# Tuning a minibinder for bacterial ribosomal protein bS6

The target is the bacterial small ribosomal subunit protein bS6.

Target sequence: MKKYEIMYILNANIDEETRKQVMERLHGFILANGDKIVEVNEKDWGLRDLAYEINFQSKGYYVVLTVEAENDLGVKEFERQCRIDTQNVLREMTVAL

Starting binder sequence: GFQEVYEIINEGYKEAVEEGDKEMAPKLYIGAQLLVHAIEERLKRDPDRRIEEVEMKAMLLEQRLKNLVKELGIDPSKYSHKKYLQ

Structure prediction before any mutation:
Amino acid sequence: MKKYEIMYILNANIDEETRKQVMERLHGFILANGDKIVEVNEKDWGLRDLAYEINFQSKGYYVVLTVEAENDLGVKEFERQCRIDTQNVLREMTVAL
Amino acid sequence: GFQEVYEIINEGYKEAVEEGDKEMAPKLYIGAQLLVHAIEERLKRDPDRRIEEVEMKAMLLEQRLKNLVKELGIDPSKYSHKKYLQ
Repeated sequence: MKKYEIMYILNANIDEETRKQVMERLHGFILANGDKIVEVNEKDWGLRDLAYEINFQSKGYYVVLTVEAENDLGVKEFERQCRIDTQNVLREMTVAL
Repeated sequence: GFQEVYEIINEGYKEAVEEGDKEMAPKLYIGAQLLVHAIEERLKRDPDRRIEEVEMKAMLLEQRLKNLVKELGIDPSKYSHKKYLQ
């Protein structure tokens, strides 16, 4: 059993309903691999200033996931999907624990 | 560099969690805040993906230290890096 922390930053300009749909879709790639999302932390993060401008924006919506998995396939697919979704996802990084 | 400072604070965090160290935890929390600030100031001058990775690690560590300070019954708002910048 391996553990990961994932921080990803969403476009601050998408509305709350759309943001939830994007989050559900992206998290689904982790869940589809049979992995467990132990925590979805928006409360400590959320809307924050970026360290520098990304896609002409100075703010982003930060989300941190804690994931338990047998392998990294779901986490890698999540990362790939974040990389493709340039409209909604500003940054993503995964740290193995 | 930034990575080395991160590692020192992170090792301190692990020890403070294990021991419930009420004296060290708030000091480490200030250290993590200073680290995040320094990295973000560097990124404002010249964005760099390798530094961004250390930034995100430091931000996660800062939050873990804030939580530890709270768990130990200490008000984290009283431990701010801003004393060192102002």

All structures and outcomes described here are model predictions, and none was measured in an experiment.

## Round 1

What does Val5→Glu do for the binder? Predicted binding is essentially unchanged, so the starting design remains the running best. Position 5 lies in the binder's first helix, where neither valine nor glutamate keeps a contact with the target.

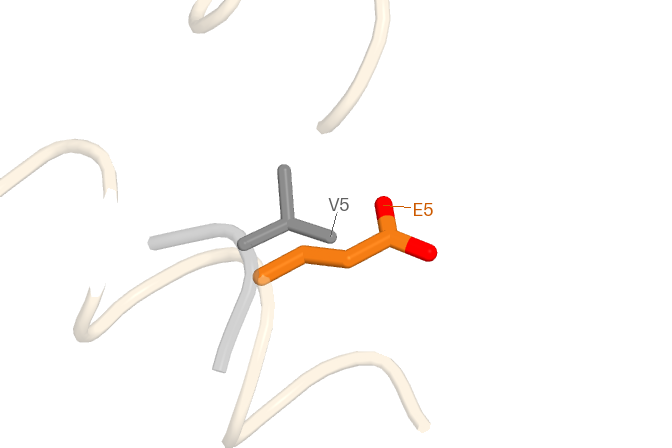
Val5→Glu, with the old side chain gray and the new one orange; target residues, blue in other close-ups, are too distant to appear. Only one of the repeated predictions is pictured each time, with dashes for its possible hydrogen bonds; some don't hold up in repeat predictions, and the text doesn't count them.

## Round 2

How does Leu43→Gln, in the second helix, fare? It is predicted to weaken binding greatly and is dropped. Leucine rests against the target's Ala51 and Tyr52, whereas the glutamine variant cannot be placed reliably on the target. A polar amide is probably a poor substitute for hydrocarbon against a methyl group and an aromatic ring.

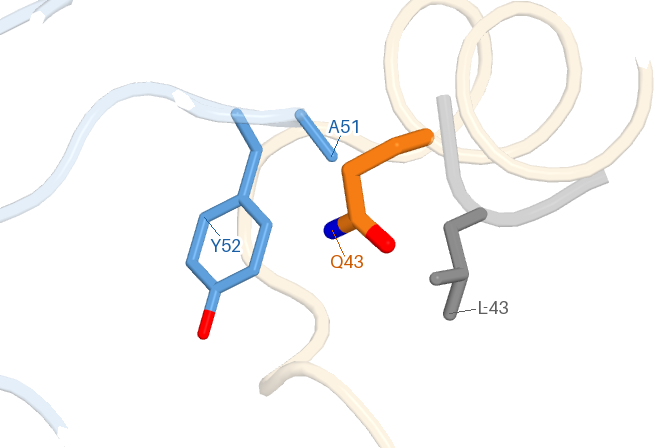
Leu43→Gln beside the target's Ala51 and Tyr52.

## Round 3

Does the charge reversal Lys82→Glu matter? Predicted binding stays about level, and the mutation is not kept. This binder loop position has no lasting contact with the target in either form, which likely explains its indifference to charge.

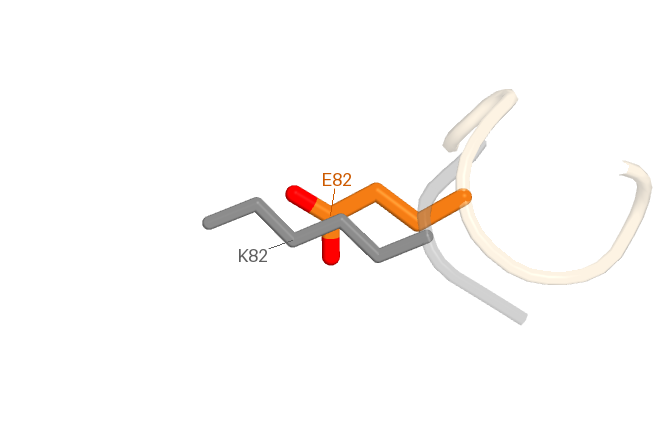
Lys82→Glu, with no target residue near enough to draw.

## Round 4

What follows from Glu52→Asp + Lys57→Arg, both in the third helix? The pair is expected to reduce affinity sharply and is discarded. In the running best, Glu52 lies against the target's Tyr52 and Arg91, hydrogen-bonding to both and forming a salt bridge with the arginine, while Lys57 touches the target's Val95.

The variant has no dependable bound arrangement, although both charges are preserved. Aspartate may be too short for those bonds, or arginine too bulky at position 57; the pair cannot separate these explanations.

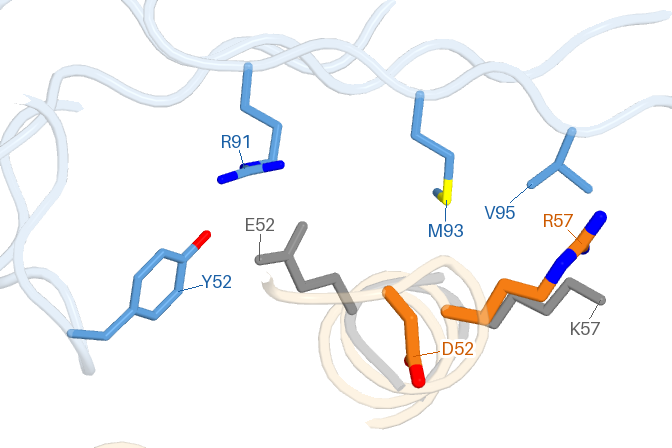
Glu52→Asp + Lys57→Arg with the target's Tyr52, Arg91, Met93 and Val95.

## Round 5

Where does Glu40→Asp + Glu52→Arg lead? This design is superior by the score and becomes the running best. In the second helix, Asp40 retains the contact with the target's Ala51. Arg52 still lies against the target's Tyr52 and Arg91, but gives up the hydrogen bonds and salt bridge and brings two positive charges together.

The binder's Met56 also gains a contact with the target's Ile9. That extra packing may help, but the contacts do not clearly explain the gain.

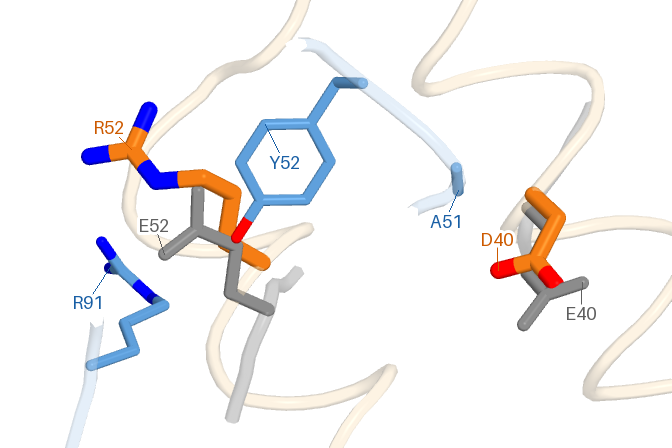
Glu40→Asp + Glu52→Arg near the target's Ala51, Tyr52 and Arg91.

## Round 6

What comes of Glu55→Tyr + Arg64→Val in the third helix? Predicted binding is greatly reduced, and neither mutation is kept. Tyr55 settles against the target's Ala51 and Tyr52, which Glu55 only grazes. Val64 touches the target's Glu5 and Leu97 but cannot reproduce arginine's salt bridge to Glu5.

Elsewhere, the binder's Leu60 gains contacts, while its Asp40 and Pro47 lose theirs with the target's Ala51 and Tyr52. Both the missing salt bridge and this apparent shift in fit are plausible causes.

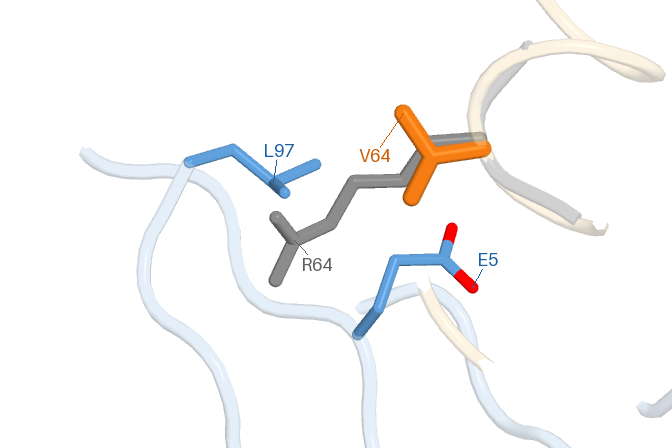
Arg64→Val by the target's Glu5 and Leu97, with the old binder overlaid on the new pose.

## Round 7

How does the design respond to Lys44→Phe in the second helix? It is predicted to bind much more weakly, so lysine stays. Lys44 only brushes the target's Ala51, whereas phenylalanine leans on the target's Tyr52. However, the binder's Pro47 loses that same tyrosine, and its Met56 loses the target's Ile9. The new ring seems to disturb existing packing.

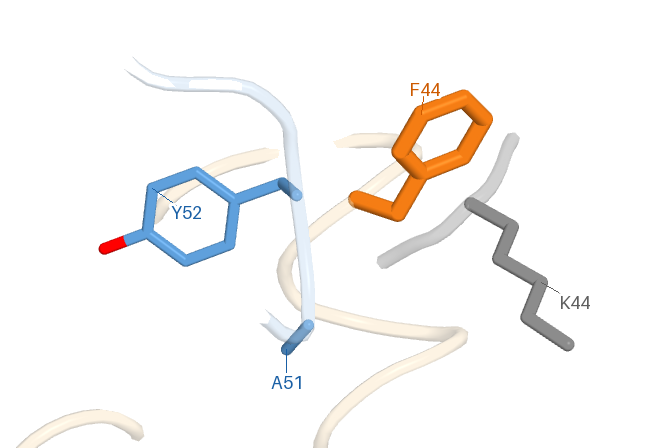
Lys44→Phe next to the target's Ala51 and Tyr52.

## Round 8

What is the effect of Met56→Glu in the third helix? The variant is far inferior by the score and is set aside. Methionine nestles among the target's Met7, Ile9, Arg91, Glu92 and Met93, all on strands. With glutamate, no convincing complex emerges, probably because burying a charge against this largely hydrophobic patch is costly.

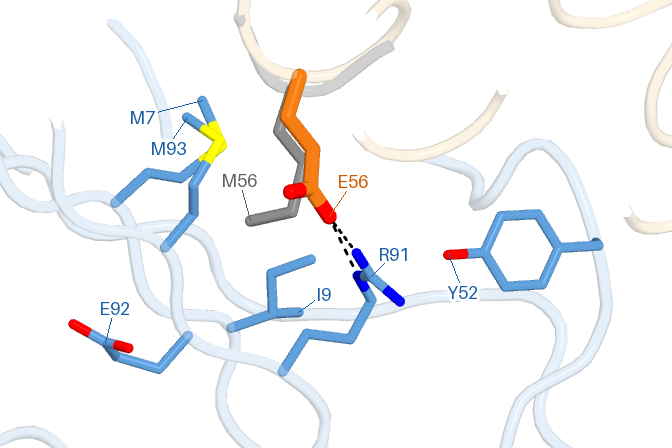
Met56→Glu among the target's Met7, Ile9, Tyr52, Arg91, Glu92 and Met93.

## Round 9

What happens with the neighbouring mutations Arg52→Glu + Glu53→Arg? They are predicted to strengthen binding, and both join Asp40 in the running best. Glu52 recovers its hydrogen bond to the target's Tyr52 and its salt bridge to Arg91. Arg53 lies along the target's Met93, which Glu53 hardly reaches, and hydrogen-bonds to the backbone of the target's Thr94.

The binder's Arg49 also comes to rest against Arg91. Both mutations look chemically favorable, so neither can take sole credit.

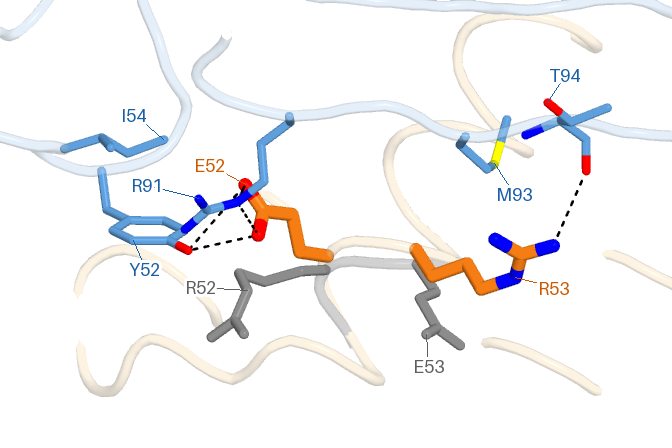
Arg52→Glu + Glu53→Arg with the target's Tyr52, Ile54, Arg91, Met93 and Thr94.

## Round 10

How does Pro47→Gly + Leu60→Ile compare? It is expected to reduce affinity and is not adopted. In the binder's loop, glycine loses proline's contact with the target's Tyr52. In the third helix, isoleucine keeps leucine's contacts with the target's Glu5 and Trp45 but misses Met7 and Val64.

Other contacts shuffle too, with the binder's Glu55 gaining a salt bridge to the target's Arg91. A more flexible loop or the branched shape of isoleucine could be responsible for the decline.

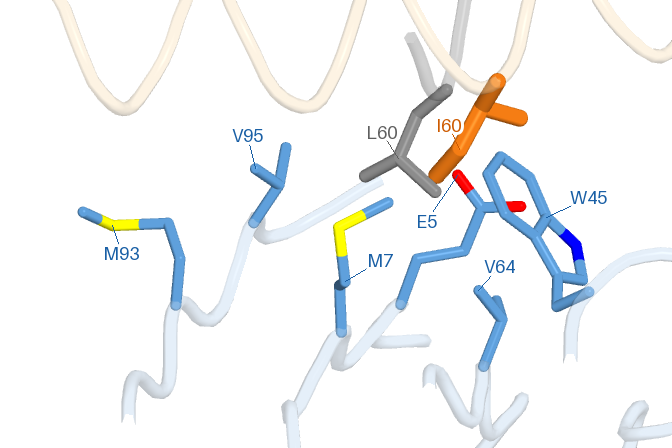
Leu60→Ile among the target's Glu5, Met7, Trp45, Val64, Met93 and Val95.

## Round 11

What about Arg49→Glu + Gln63→His, both in the third helix? Predicted binding hardly moves, and the running best stands. Glu49 gives up arginine's contact with the target's Arg91, but also removes a like charge beside it, so the effects may cancel. His63 touches the target's Asp44 and Trp45, as glutamine does.

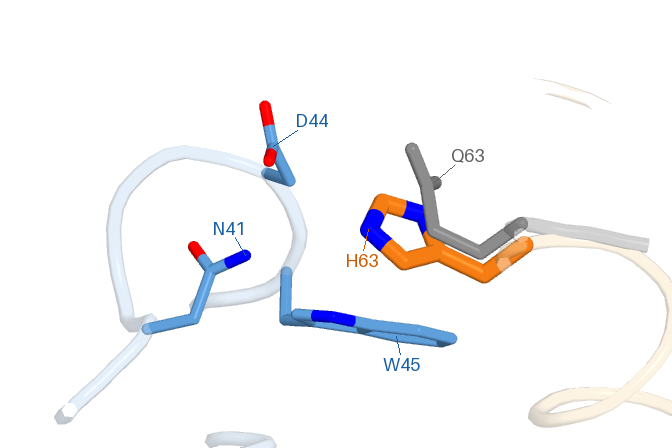
Gln63→His near the target's Asn41, Asp44 and Trp45.

## Round 12

Which way does Arg49→Phe + Arg53→Ala move the design? It is predicted to weaken binding substantially, so both arginines remain. Phe49 loses touch with the target's Arg91. Ala53 still meets the target's Met93, but its methyl group cannot hydrogen-bond to the Thr94 backbone. Since round 11 tolerates losing Arg49, the missing hydrogen bond is the likelier cause, though neither mutation is tested alone.

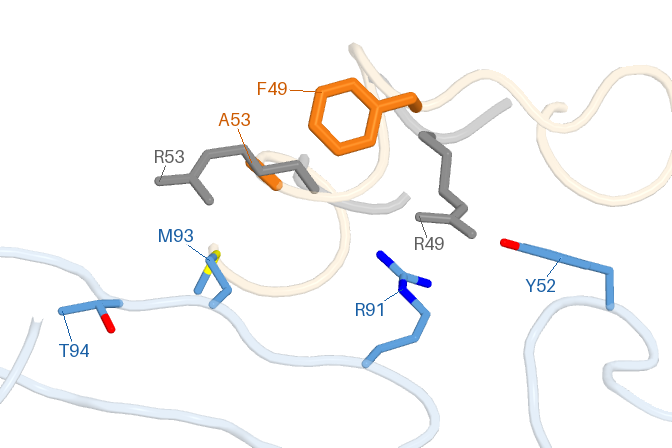
Arg49→Phe + Arg53→Ala beside the target's Tyr52, Arg91, Met93 and Thr94.

## Round 13

What does Leu60→Ala bring? Predicted binding is about the same, and leucine is retained. Alanine only skims the target's Glu5, Met7 and Trp45 and no longer reaches Val64, so the contacts alone would suggest a loss. Leucine's packing apparently contributes little overall, which also makes lost packing at position 60 a doubtful explanation for round 10.

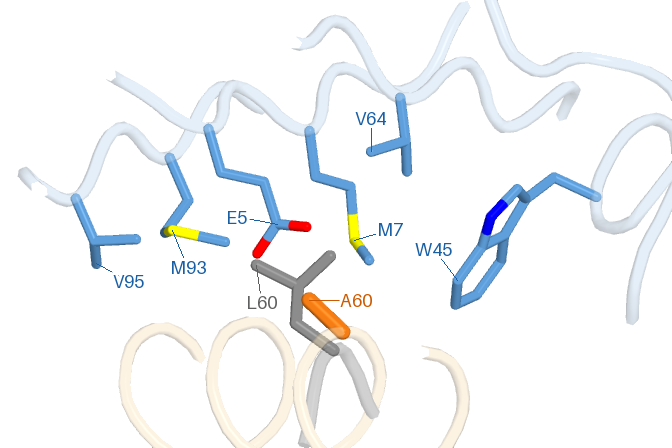
Leu60→Ala facing the target's Glu5, Met7, Trp45, Val64, Met93 and Val95.

## Round 14

How does Lys44→Val + Leu60→Tyr turn out? It is far inferior by the score and is abandoned. The binder no longer takes up a well-defined position on the target. Tyrosine may be too large for leucine's place against the target's Glu5, Met7, Trp45 and Val64. Valine, which generally suits helices poorly, could also contribute, even though Lys44 makes only glancing contact with the target's Ala51.

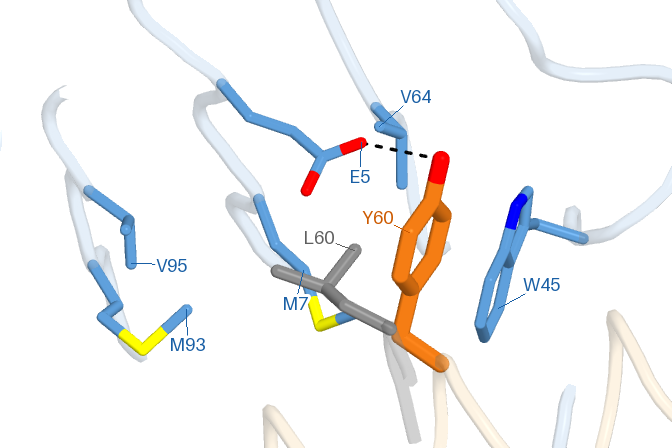
Leu60→Tyr with the target's Glu5, Met7, Trp45, Val64, Met93 and Val95.

## Round 15

Does shortening a side chain with Glu55→Asp make a difference? The design is predicted to bind far more weakly, so glutamate stays. Glu55 scarcely meets the target's Ala51, whereas Asp55 forms a salt bridge with the target's Arg91, and the binder's Arg49 stops resting on that arginine. These contacts do not explain so large a loss; aspartate's lower helix propensity is one possibility.

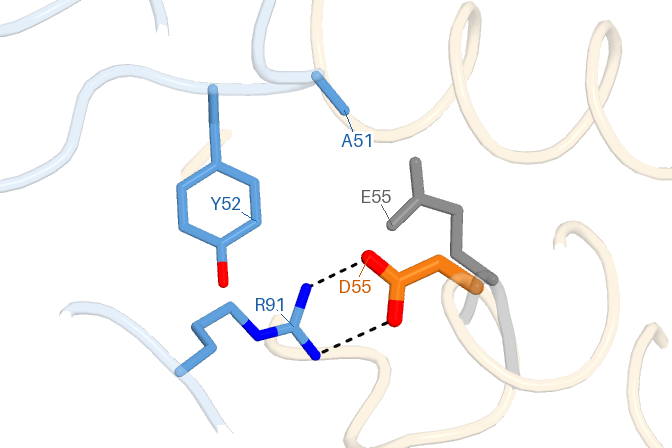
Glu55→Asp near the target's Ala51, Tyr52 and Arg91.

## Round 16

What does reversing a charge with Asp40→Lys do? It is expected to enhance affinity and is carried into the running best. Both side chains touch the target's Ala51, so the contacts leave the gain unexplained. A positive charge may suit the target's nearby Asp49, although no salt bridge is seen.

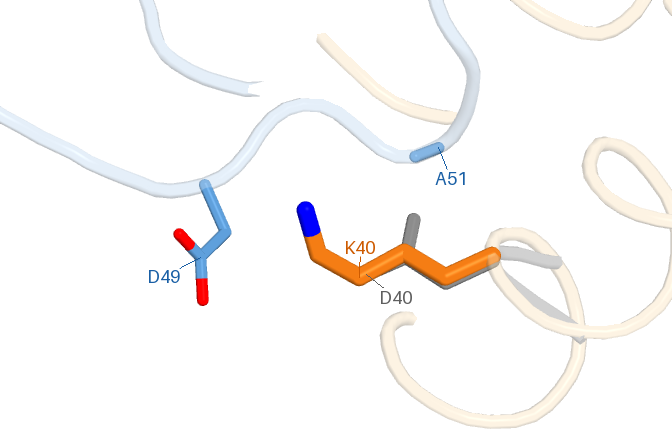
Asp40→Lys beside the target's Asp49 and Ala51.

## Round 17

How does Glu52→Arg fare by itself? Predicted binding is sharply reduced, and Glu52 is kept. Arginine still lies against the target's Tyr52 and Arg91, but loses the hydrogen bond and replaces the salt bridge with a pairing of like charges. The binder's Arg49 and Lys57 also lose contact with the target's Arg91 and Val95, respectively.

The same mutation is part of a gain in round 5, so context may matter. There its neighbour is Glu53, while here Arg53 adds to the crowding of positive charge. Alternatively, Glu40→Asp may have masked a cost in that round.

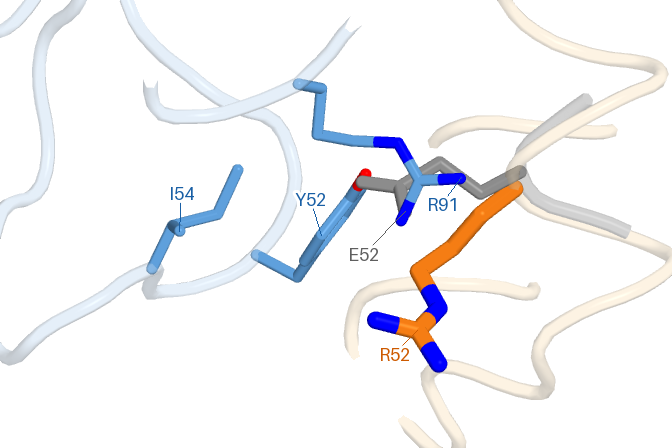
Glu52→Arg with the target's Tyr52, Ile54 and Arg91.

## The resulting design

The overall best is the design from round 16: GFQEVYEIINEGYKEAVEEGDKEMAPKLYIGAQLLVHAIKERLKRDPDRRIERVEMKAMLLEQRLKNLVKELGIDPSKYSHKKYLQ

It carries forward rounds 5, 9 and 16, whose net effect is Glu40→Lys + Glu53→Arg. It is far superior to the starting design by the score, and its interface is predicted with confidence.

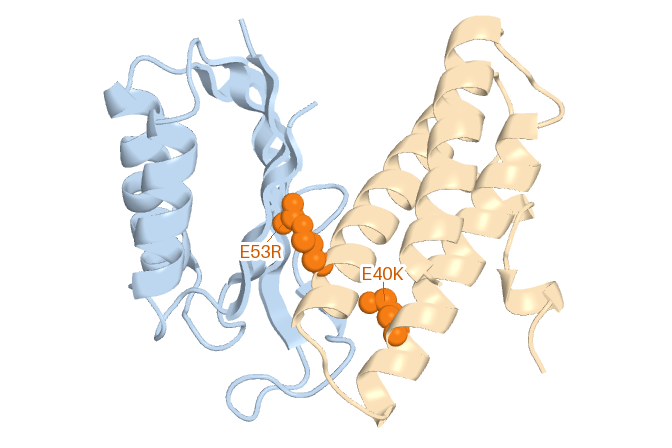
The final complex, with the target pale blue, the binder pale orange and side chains that differ from the start as orange spheres.

## What bS6 wants from a binder

The predictions favor a helix laid across the target's strands, with hydrophobic Met56 against the target's Met7, Ile9 and Met93. Nearby, they favor Glu52, bonding to the target's Tyr52 and Arg91, together with Arg53, which reaches the target's Thr94 backbone. At the target's Ala51 and Tyr52 loop, they favor nonpolar Leu43 and prefer lysine to aspartate at binder position 40.

The best design also keeps Pro47 against the target's Tyr52 and Arg64 paired with the target's Glu5, though the evidence for each comes from double mutations. Binder position 60 accepts leucine or alanine, and the mutations at positions 5 and 82 make little predicted difference.

In the binder, the predictions disfavor a negative charge at 56, a polar amide at 43, phenylalanine at 44, aspartate at 55, and arginine at 52 alongside Arg53. Tyrosine at 55 or 60 is suspect but never isolated. Overall, they favor preserving the existing hydrophobic fit and matching charges around it, since an added contact or salt bridge does not reliably improve predicted binding.